Engineer: The target is a ribosomal protein N-acetylase from Bacillales: MMITIEKLSIQDAASLFQFEVRNRAFFEKSVPSRGDAYYQYDHFLRGLQALLDEQAQGISFFGLIKNSQGDILGRINLVDIEKDEGIGHLGYRVGEDTAGKGVASQALKVFLEGHVPHLNVRMICAKTTPDNISSQKVLLKNGFEHYDMESETPDDFLHYRLCVV

The starting binder is a nanobody: QLQLVESGGGLVQPGGSLRLSCAASGFTSSKSDMAWVRQPHGKGLEYIATIKVIRGAIWYSDSVKGRFTISRDNAKNTLYLQMNSLKPEDTAMYYCAKTEDIYTGPGWLLFKGQGTQVTVSS

Folding the sequences together gives this model.
């Protein structure tokens, strides 16, 4: 399957809304709901505008995972980019019909090769849980290394990082 | 060992106010992304407010924005939710939680307390 990563724009509003509505029940199995108001288009648009504002400030990149027909398969983001330190934080998810098909791993590879070089980061951090074996495999396949946090208080995440040039 | 204990719920009339508290133990809450989530009777959990470690960034769901305020007191390792202008639809069990950022990742809820009931009724 050929996939692309496209930067979020306002023209994506309707298709992203439909993706979020279509996958709501699937995502809500493992995460709390964003609430019924999020799934009203006018409220969704205000949330989307907040993401576009964050992107315009250069502190986040919000990516859409698309197939060759332009259908949204998932989302892949680099957020909380600290320009002085060159560190960004990776997050991603894929829709129900796409889950378990290697799309997340392929999307991360395309993102790292095609977009990350233009984001002025030297290190990407990611985290997942010990029971999320699929996410751990996606990160390891793409060259992320597990590391122990030097922290006063442990959390329930496994922490991964990738040095980029 | 990790524990979150919510308090401050109760019965209140529409238009009233309540302040919820969440005492954390076994970890430093100021070094974690924290949230308030709620569960109306017979429904699933929903995020209502989050506070991030990075820059202390705060998010509110549209259903509570302008009425609720999340805050924390790091010296007391305690998270708060000030709820004003309460409506019958705010009736729910309220939980504080250790969580990840809801904008960008999968939105995992890592750990929550036992909850405190808020009932808005005349």

Where do they meet?

Analyst: The nanobody's long loop, around positions 100 to 110, lies against target strand residues such as Asn77 and Val79 and reaches the target loops bearing Val31 and Phe157. Binder Leu45 and Tyr47 meet target Pro32 and Ser33, while binder Lys52 and Arg55 pair with target Asp80. Numbering runs sequentially along each chain, without an antibody scheme. All structures and binding outcomes here are computed, not measured.

Engineer: Binder Gly105 only grazes target Gly91. Would aspartate in place of Gly105 bind better or worse than the parent sequence, meaning the best design so far?

Analyst: Worse, by prediction. No reliable bound arrangement emerges, but a charged side chain may be hard to fit where there was none.

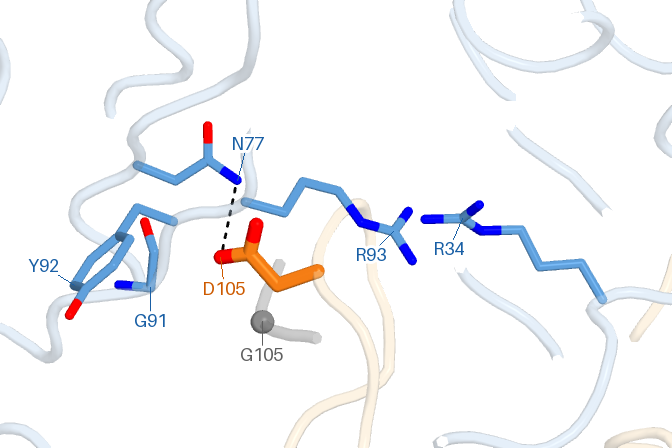
Aspartate in place of Gly105 near target Gly91 and Arg93, with the old residue gray, the new orange and target residues blue. These views use one predicted model apiece and draw its polar contacts as dashes; the text goes by what most predictions agree on, which may be fewer bonds.

Engineer: Binder Trp108 rests against target Val31, Thr128, Thr129 and Phe157. Does glutamate in place of Trp108 make a weaker binder?

Analyst: Not weaker, just equivalent in the prediction, so the parent sequence stays. Glutamate only brushes target Val31, Thr128, Thr129 and Asn132. The contacts don't explain why losing the ring costs so little.

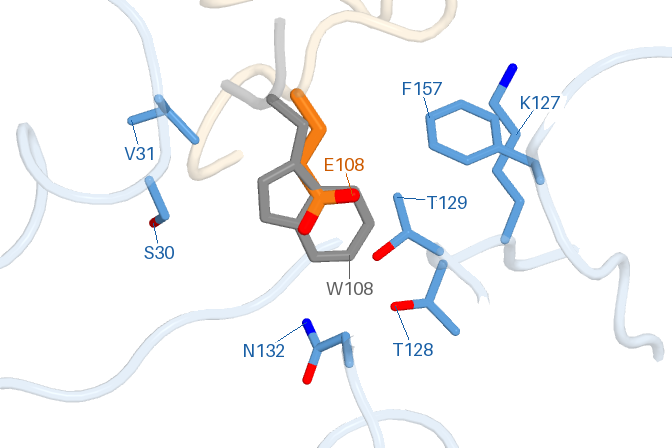
Glutamate in place of Trp108, with target Val31, Thr129 and Phe157.

Engineer: Binder Gly107 lightly touches target Val31 and Pro32. Does isoleucine in place of Gly107 make the binder stick better?

Analyst: No, predicted binding is worse. The variant's placement is uncertain, and the loop may lack room for so large a side chain.

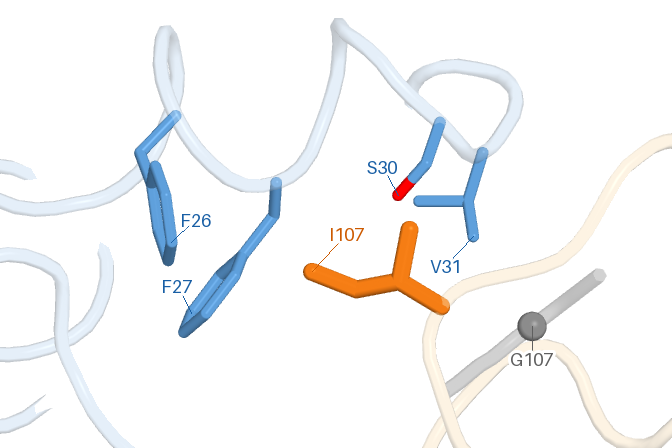
Isoleucine in place of Gly107, overlaid on the parent's pose near target Ser30 and Val31.

Engineer: Binder Arg55 forms a salt bridge with target Asp80. Tyrosine in place of Arg55: gain, loss, or wash?

Analyst: A predicted loss, with no dependable pose. Neutral tyrosine cannot form that bridge, which may be the cost.

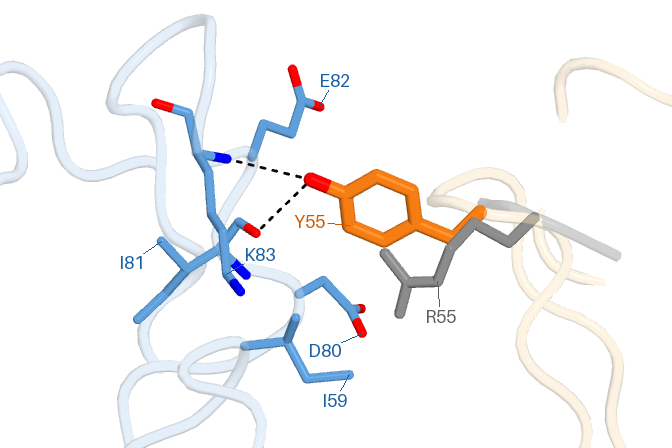
Tyrosine in place of Arg55, with target Asp80, Ile81 and Glu82.

Engineer: Binder Lys52 also bridges to target Asp80. Is isoleucine in place of Lys52 worse at binding than the parent sequence?

Analyst: Yes, it is computed to be worse. Its contacts are uncertain, but a hydrocarbon side chain probably suits the acidic neighbour less than a positive charge does.

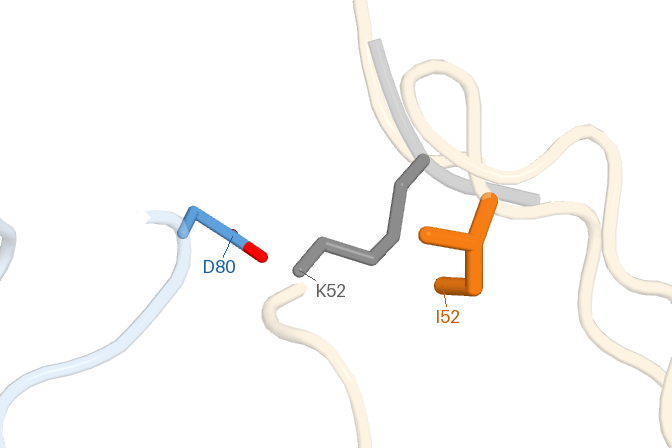
Isoleucine in place of Lys52, with target Asp80.

Engineer: Back to binder Gly107, at the edge of target Val31 and Pro32. With valine in place of Gly107, does binding go down?

Analyst: No, predicted binding holds steady, and glycine stays. Valine skims target Val31, Thr128 and Asn132. Binder Thr104 gains packing against target Asn77, and binder Pro106 against target Gly91, while binder Trp108 loses its packing on target Thr128 and Thr129. The loop seems able to adjust to something smaller than isoleucine.

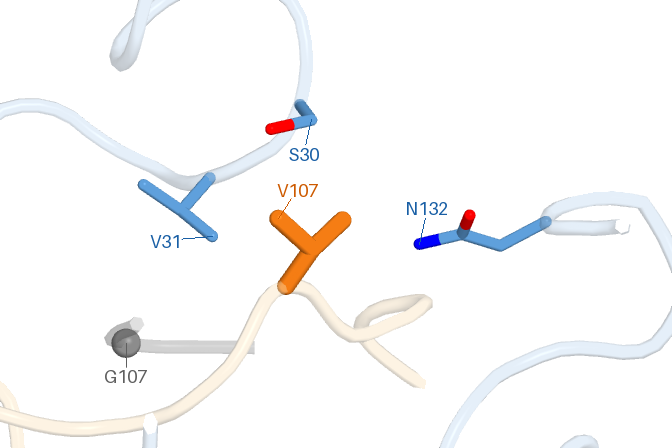
Valine in place of Gly107 near target Val31 and Asn132, with the parent overlaid on the new pose.

Engineer: Binder Thr104 sits against target Phe62 and Val79 and makes a backbone hydrogen bond to target Asn77. Would asparagine in place of Thr104 bind better or worse?

Analyst: Far better, by prediction, and this becomes the parent sequence. Asparagine keeps the hydrogen bond but not the packing. Binder Leu110 gains contact with target Asp156, while binder Glu46 loses its packing on target Ser33 and binder Arg55 its bridge to target Asp80. These shifts don't readily explain so large a gain.

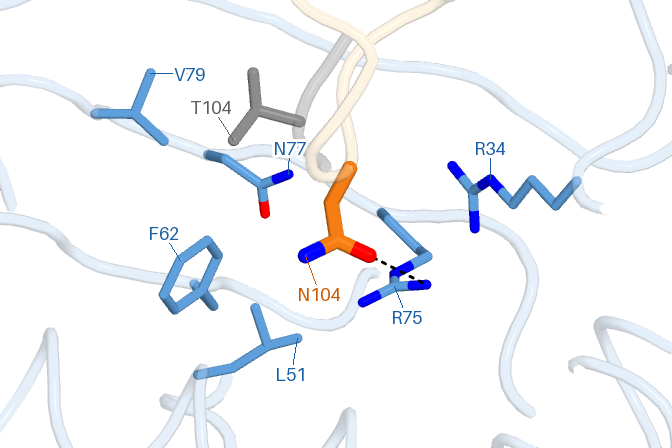
Asparagine in place of Thr104, with target Phe62, Asn77 and Val79.

Engineer: Binder Gly105 now grazes target Arg34, Asn77 and Arg93. Does aspartate in place of Gly105 weaken this parent sequence?

Analyst: Yes, it is predicted to be far weaker. Aspartate hardly reaches target Arg93, and binder Asn104 loses its backbone bond to target Asn77. Disturbing the loop probably outweighs any attraction to the arginine.

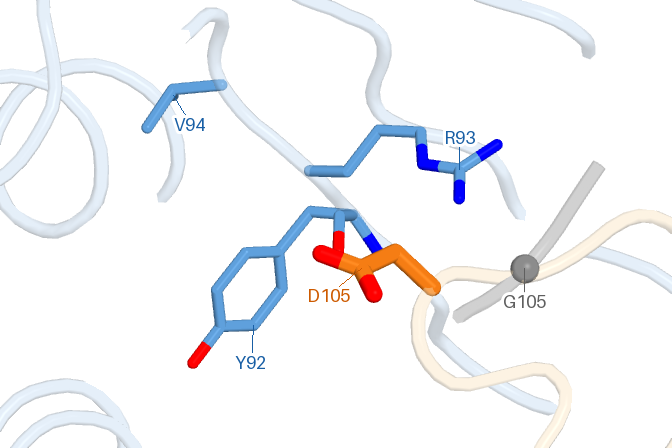
Aspartate in place of Gly105, with target Tyr92, Arg93 and Val94.

Engineer: Binder Gly107 still brushes target Val31 and Pro32. Does tyrosine in place of Gly107 improve binding?

Analyst: No, modelled binding is far worse, and the variant has no convincing placement. As with isoleucine, bulk is the likely problem.

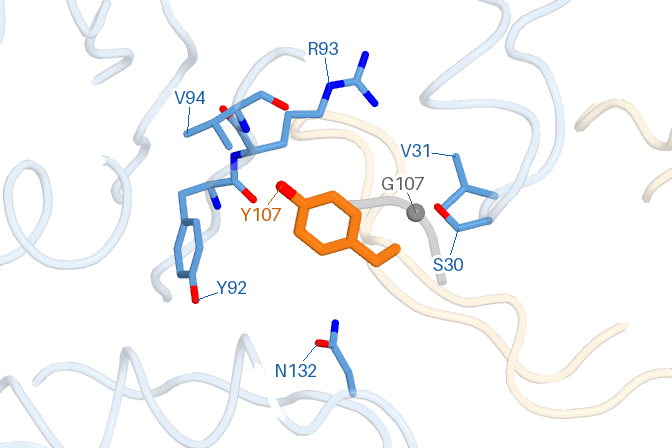
Tyrosine in place of Gly107, overlaid on the parent's pose near target Val31, Tyr92 and Arg93.

Engineer: And proline in place of Gly107, starting from those same light contacts: gain, loss, or wash?

Analyst: A predicted gain, carried forward with Asn104. Proline touches the same target residues just as lightly. Binder Glu100 gains a salt bridge to target Lys127, and the lost contacts of binder Glu46 and Arg55 return. In exchange, binder Arg55 and Asn104 lose hydrogen bonds to target Ile81 and Asn77 respectively, and binder Leu110 leaves target Asp156. The compact ring may hold the loop in a useful shape.

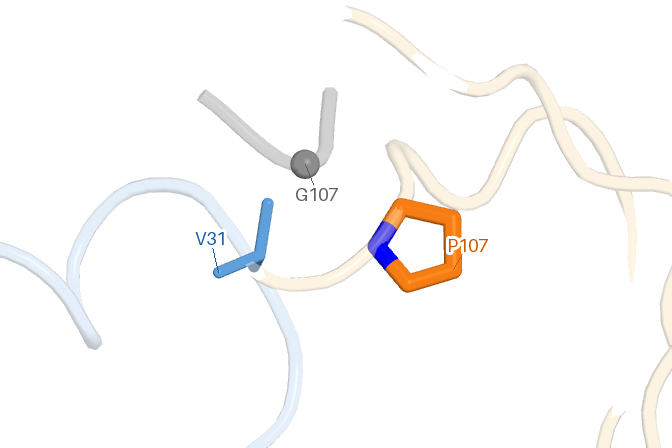
Proline in place of Gly107, with target Val31.

Engineer: Binder Ile54 leans on target Asp80. Is asparagine in place of Ile54 worse at binding?

Analyst: Yes, far worse in the prediction, although asparagine hydrogen-bonds to target Asp80. That bond may not repay the lost packing and the cost of shedding water.

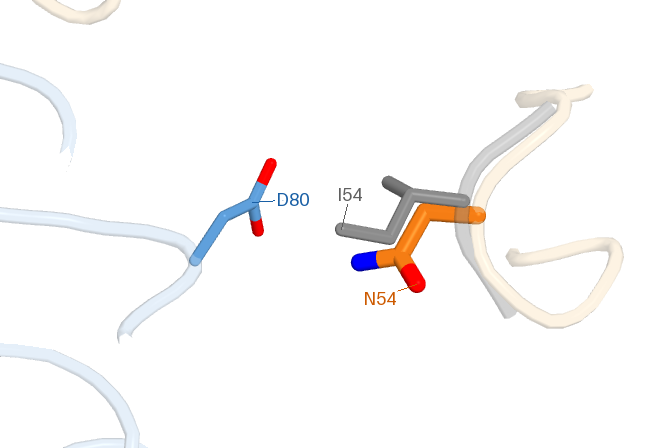
Asparagine in place of Ile54, with target Asp80.

Engineer: Binder Asp101 lies near the like charge of target Asp80 and makes a backbone hydrogen bond to target Lys127. With asparagine in place of Asp101, does binding go down?

Analyst: Yes, predicted binding drops sharply. The backbone bond survives and the apparent repulsion is gone, so the contacts don't explain it. Perhaps the charge helps organize the binder itself.

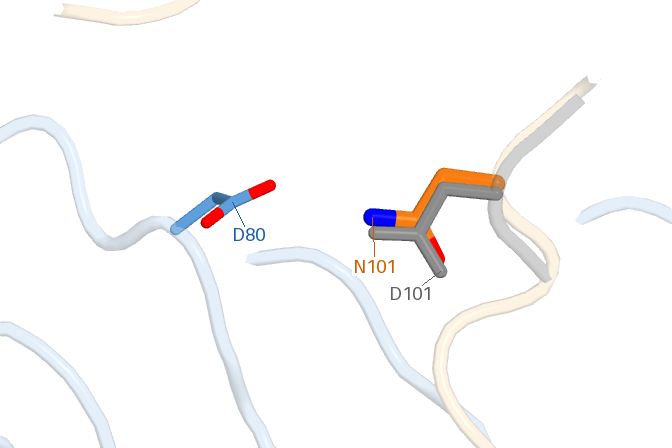
Asparagine in place of Asp101, with target Asp80.

Engineer: Binder Leu110 now makes only slight contact with target Phe157. Would arginine in place of Leu110 bind better or worse?

Analyst: Far worse, as computed, with no trustworthy pose. A long, charged side chain may fit poorly beside that aromatic ring.

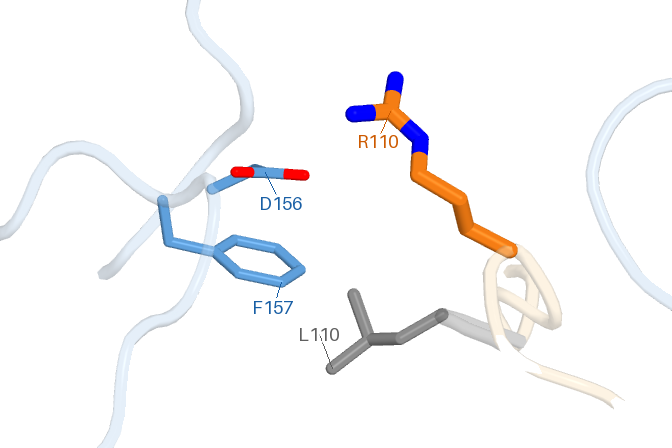
Arginine in place of Leu110, overlaid on the parent's pose near target Asp156 and Phe157.

Engineer: Binder Tyr103 nestles against target Val79, His89, Leu90 and Lys127, with a backbone hydrogen bond to target Asn77. Does valine in place of Tyr103 make a weaker binder?

Analyst: Yes, it is expected to be far weaker. Its contacts can't be assigned reliably, but valine is probably too short to cover the strand surface that the ring spans.

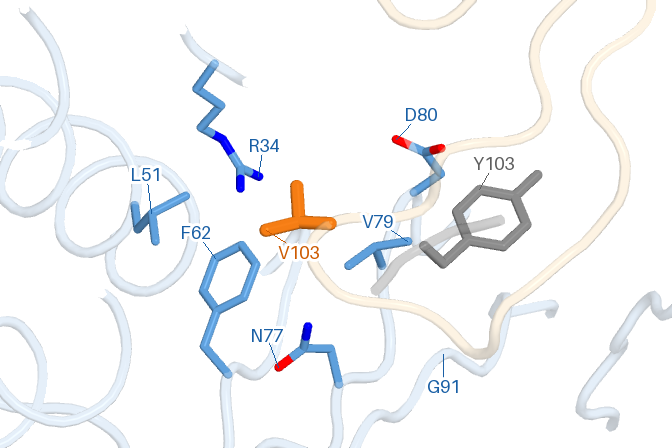
Valine in place of Tyr103, with target Asn77, Val79 and Gly91.

Engineer: Binder Pro106 presses against target Val31 and Arg34. Does glycine in place of Pro106 help it stick?

Analyst: No, predicted binding is far worse, and no clear pose emerges. Glycine likely gives up both packing surface and loop stiffness.

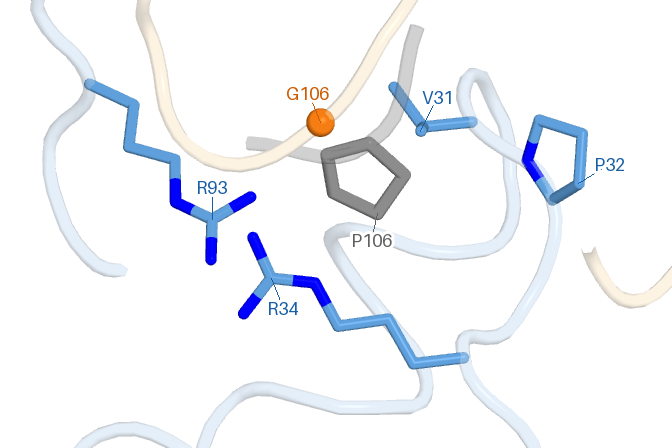
Glycine in place of Pro106, with target Val31, Pro32 and Arg34.

Engineer: Binder Leu110 still just grazes target Phe157. Valine in place of Leu110: gain, loss, or wash?

Analyst: A computed gain, so Val110 joins the parent sequence. Valine also only grazes target Phe157, leaving the result unexplained by contacts. A smaller nonpolar side chain may seat the loop more comfortably.

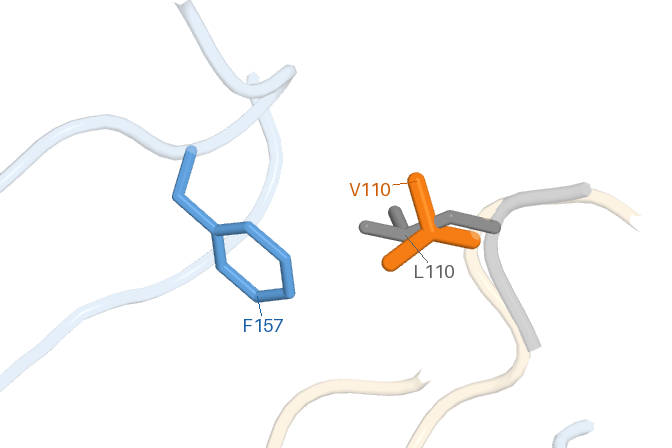
Valine in place of Leu110, with target Phe157.

Engineer: Binder Glu100 bridges to target Lys127 and rests on target Phe157, though it is close to the negative charge of target Asp155. Is leucine in place of Glu100 worse at binding?

Analyst: Yes, far worse by prediction, with its placement unresolved. Losing the salt bridge plausibly costs more than easing the repulsion saves.

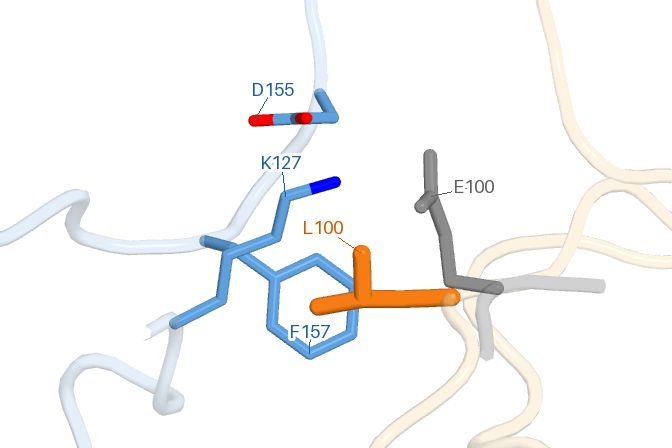
Leucine in place of Glu100, with target Lys127, Asp155 and Phe157.

Engineer: Binder Asn104 now lies along target Gly91, Tyr92 and Arg93. It hydrogen-bonds to the backbone of that tyrosine and, through its own backbone, to that arginine. With aspartate in place of Asn104, does binding go down?

Analyst: Yes, predicted binding drops. The packing and the bond to target Arg93 remain, but the bond to target Tyr92 disappears. Aspartate has a similar shape without the amide's hydrogen-bond donor, which is the likely reason.

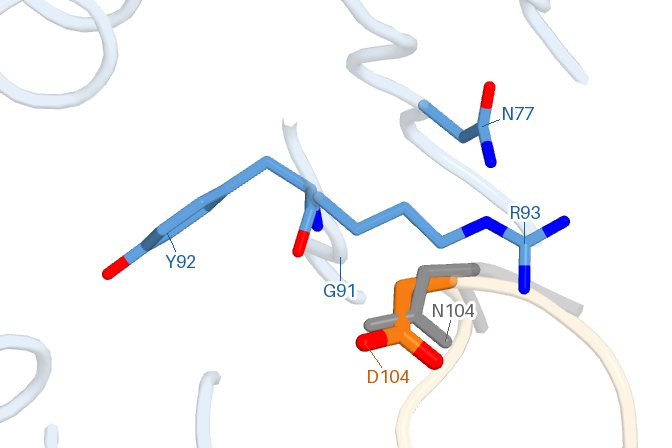
Aspartate in place of Asn104, with target Gly91, Tyr92 and Arg93.

Engineer: Which design comes out best overall?

Analyst: The one with asparagine in place of Thr104, proline in place of Gly107 and valine in place of Leu110. It is predicted to bind far better than the start, with a confidently modelled interface. Its sequence is: QLQLVESGGGLVQPGGSLRLSCAASGFTSSKSDMAWVRQPHGKGLEYIATIKVIRGAIWYSDSVKGRFTISRDNAKNTLYLQMNSLKPEDTAMYYCAKTEDIYNGPPWLVFKGQGTQVTVSS

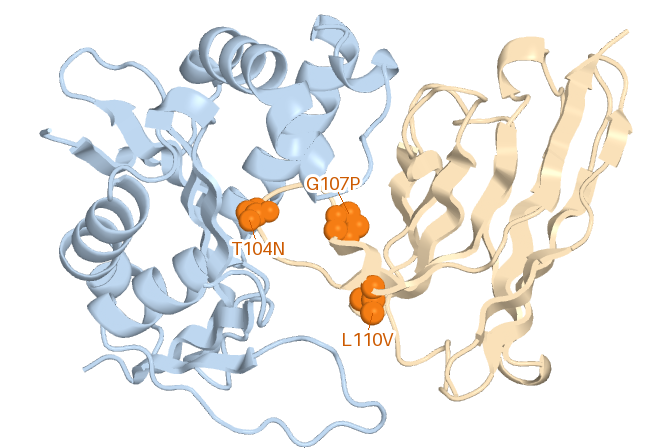
The final complex, with the target pale blue, the binder pale orange and binder Asn104, Pro107 and Val110 as orange spheres.

Engineer: So what does this target want from a binder?

Analyst: The predictions favor a long loop fitted to the target's strands, with an aromatic ring at binder position 103, a neutral amide at 104 for the backbone of target Tyr92, and an acid at 100 facing target Lys127. In that loop they also favor aspartate at 101, glycine at 105, prolines at 106 and 107, and a small nonpolar residue at 110. Binder Trp108 makes broad contact, yet glutamate does about as well there in the starting design.

Near target Asp80, they favor isoleucine at binder position 54 and positive charges at 52 and 55, although neither salt bridge appears in the final interface. Binder Phe27, Lys31, Leu45, Tyr47 and Asp62 supply further contacts whose importance is untested.

The predictions argue against bulk at binder position 107, aspartate at 104 or 105, glycine at 106, arginine at 110, and removing the acid at 100 or 101 merely because a like charge sits nearby.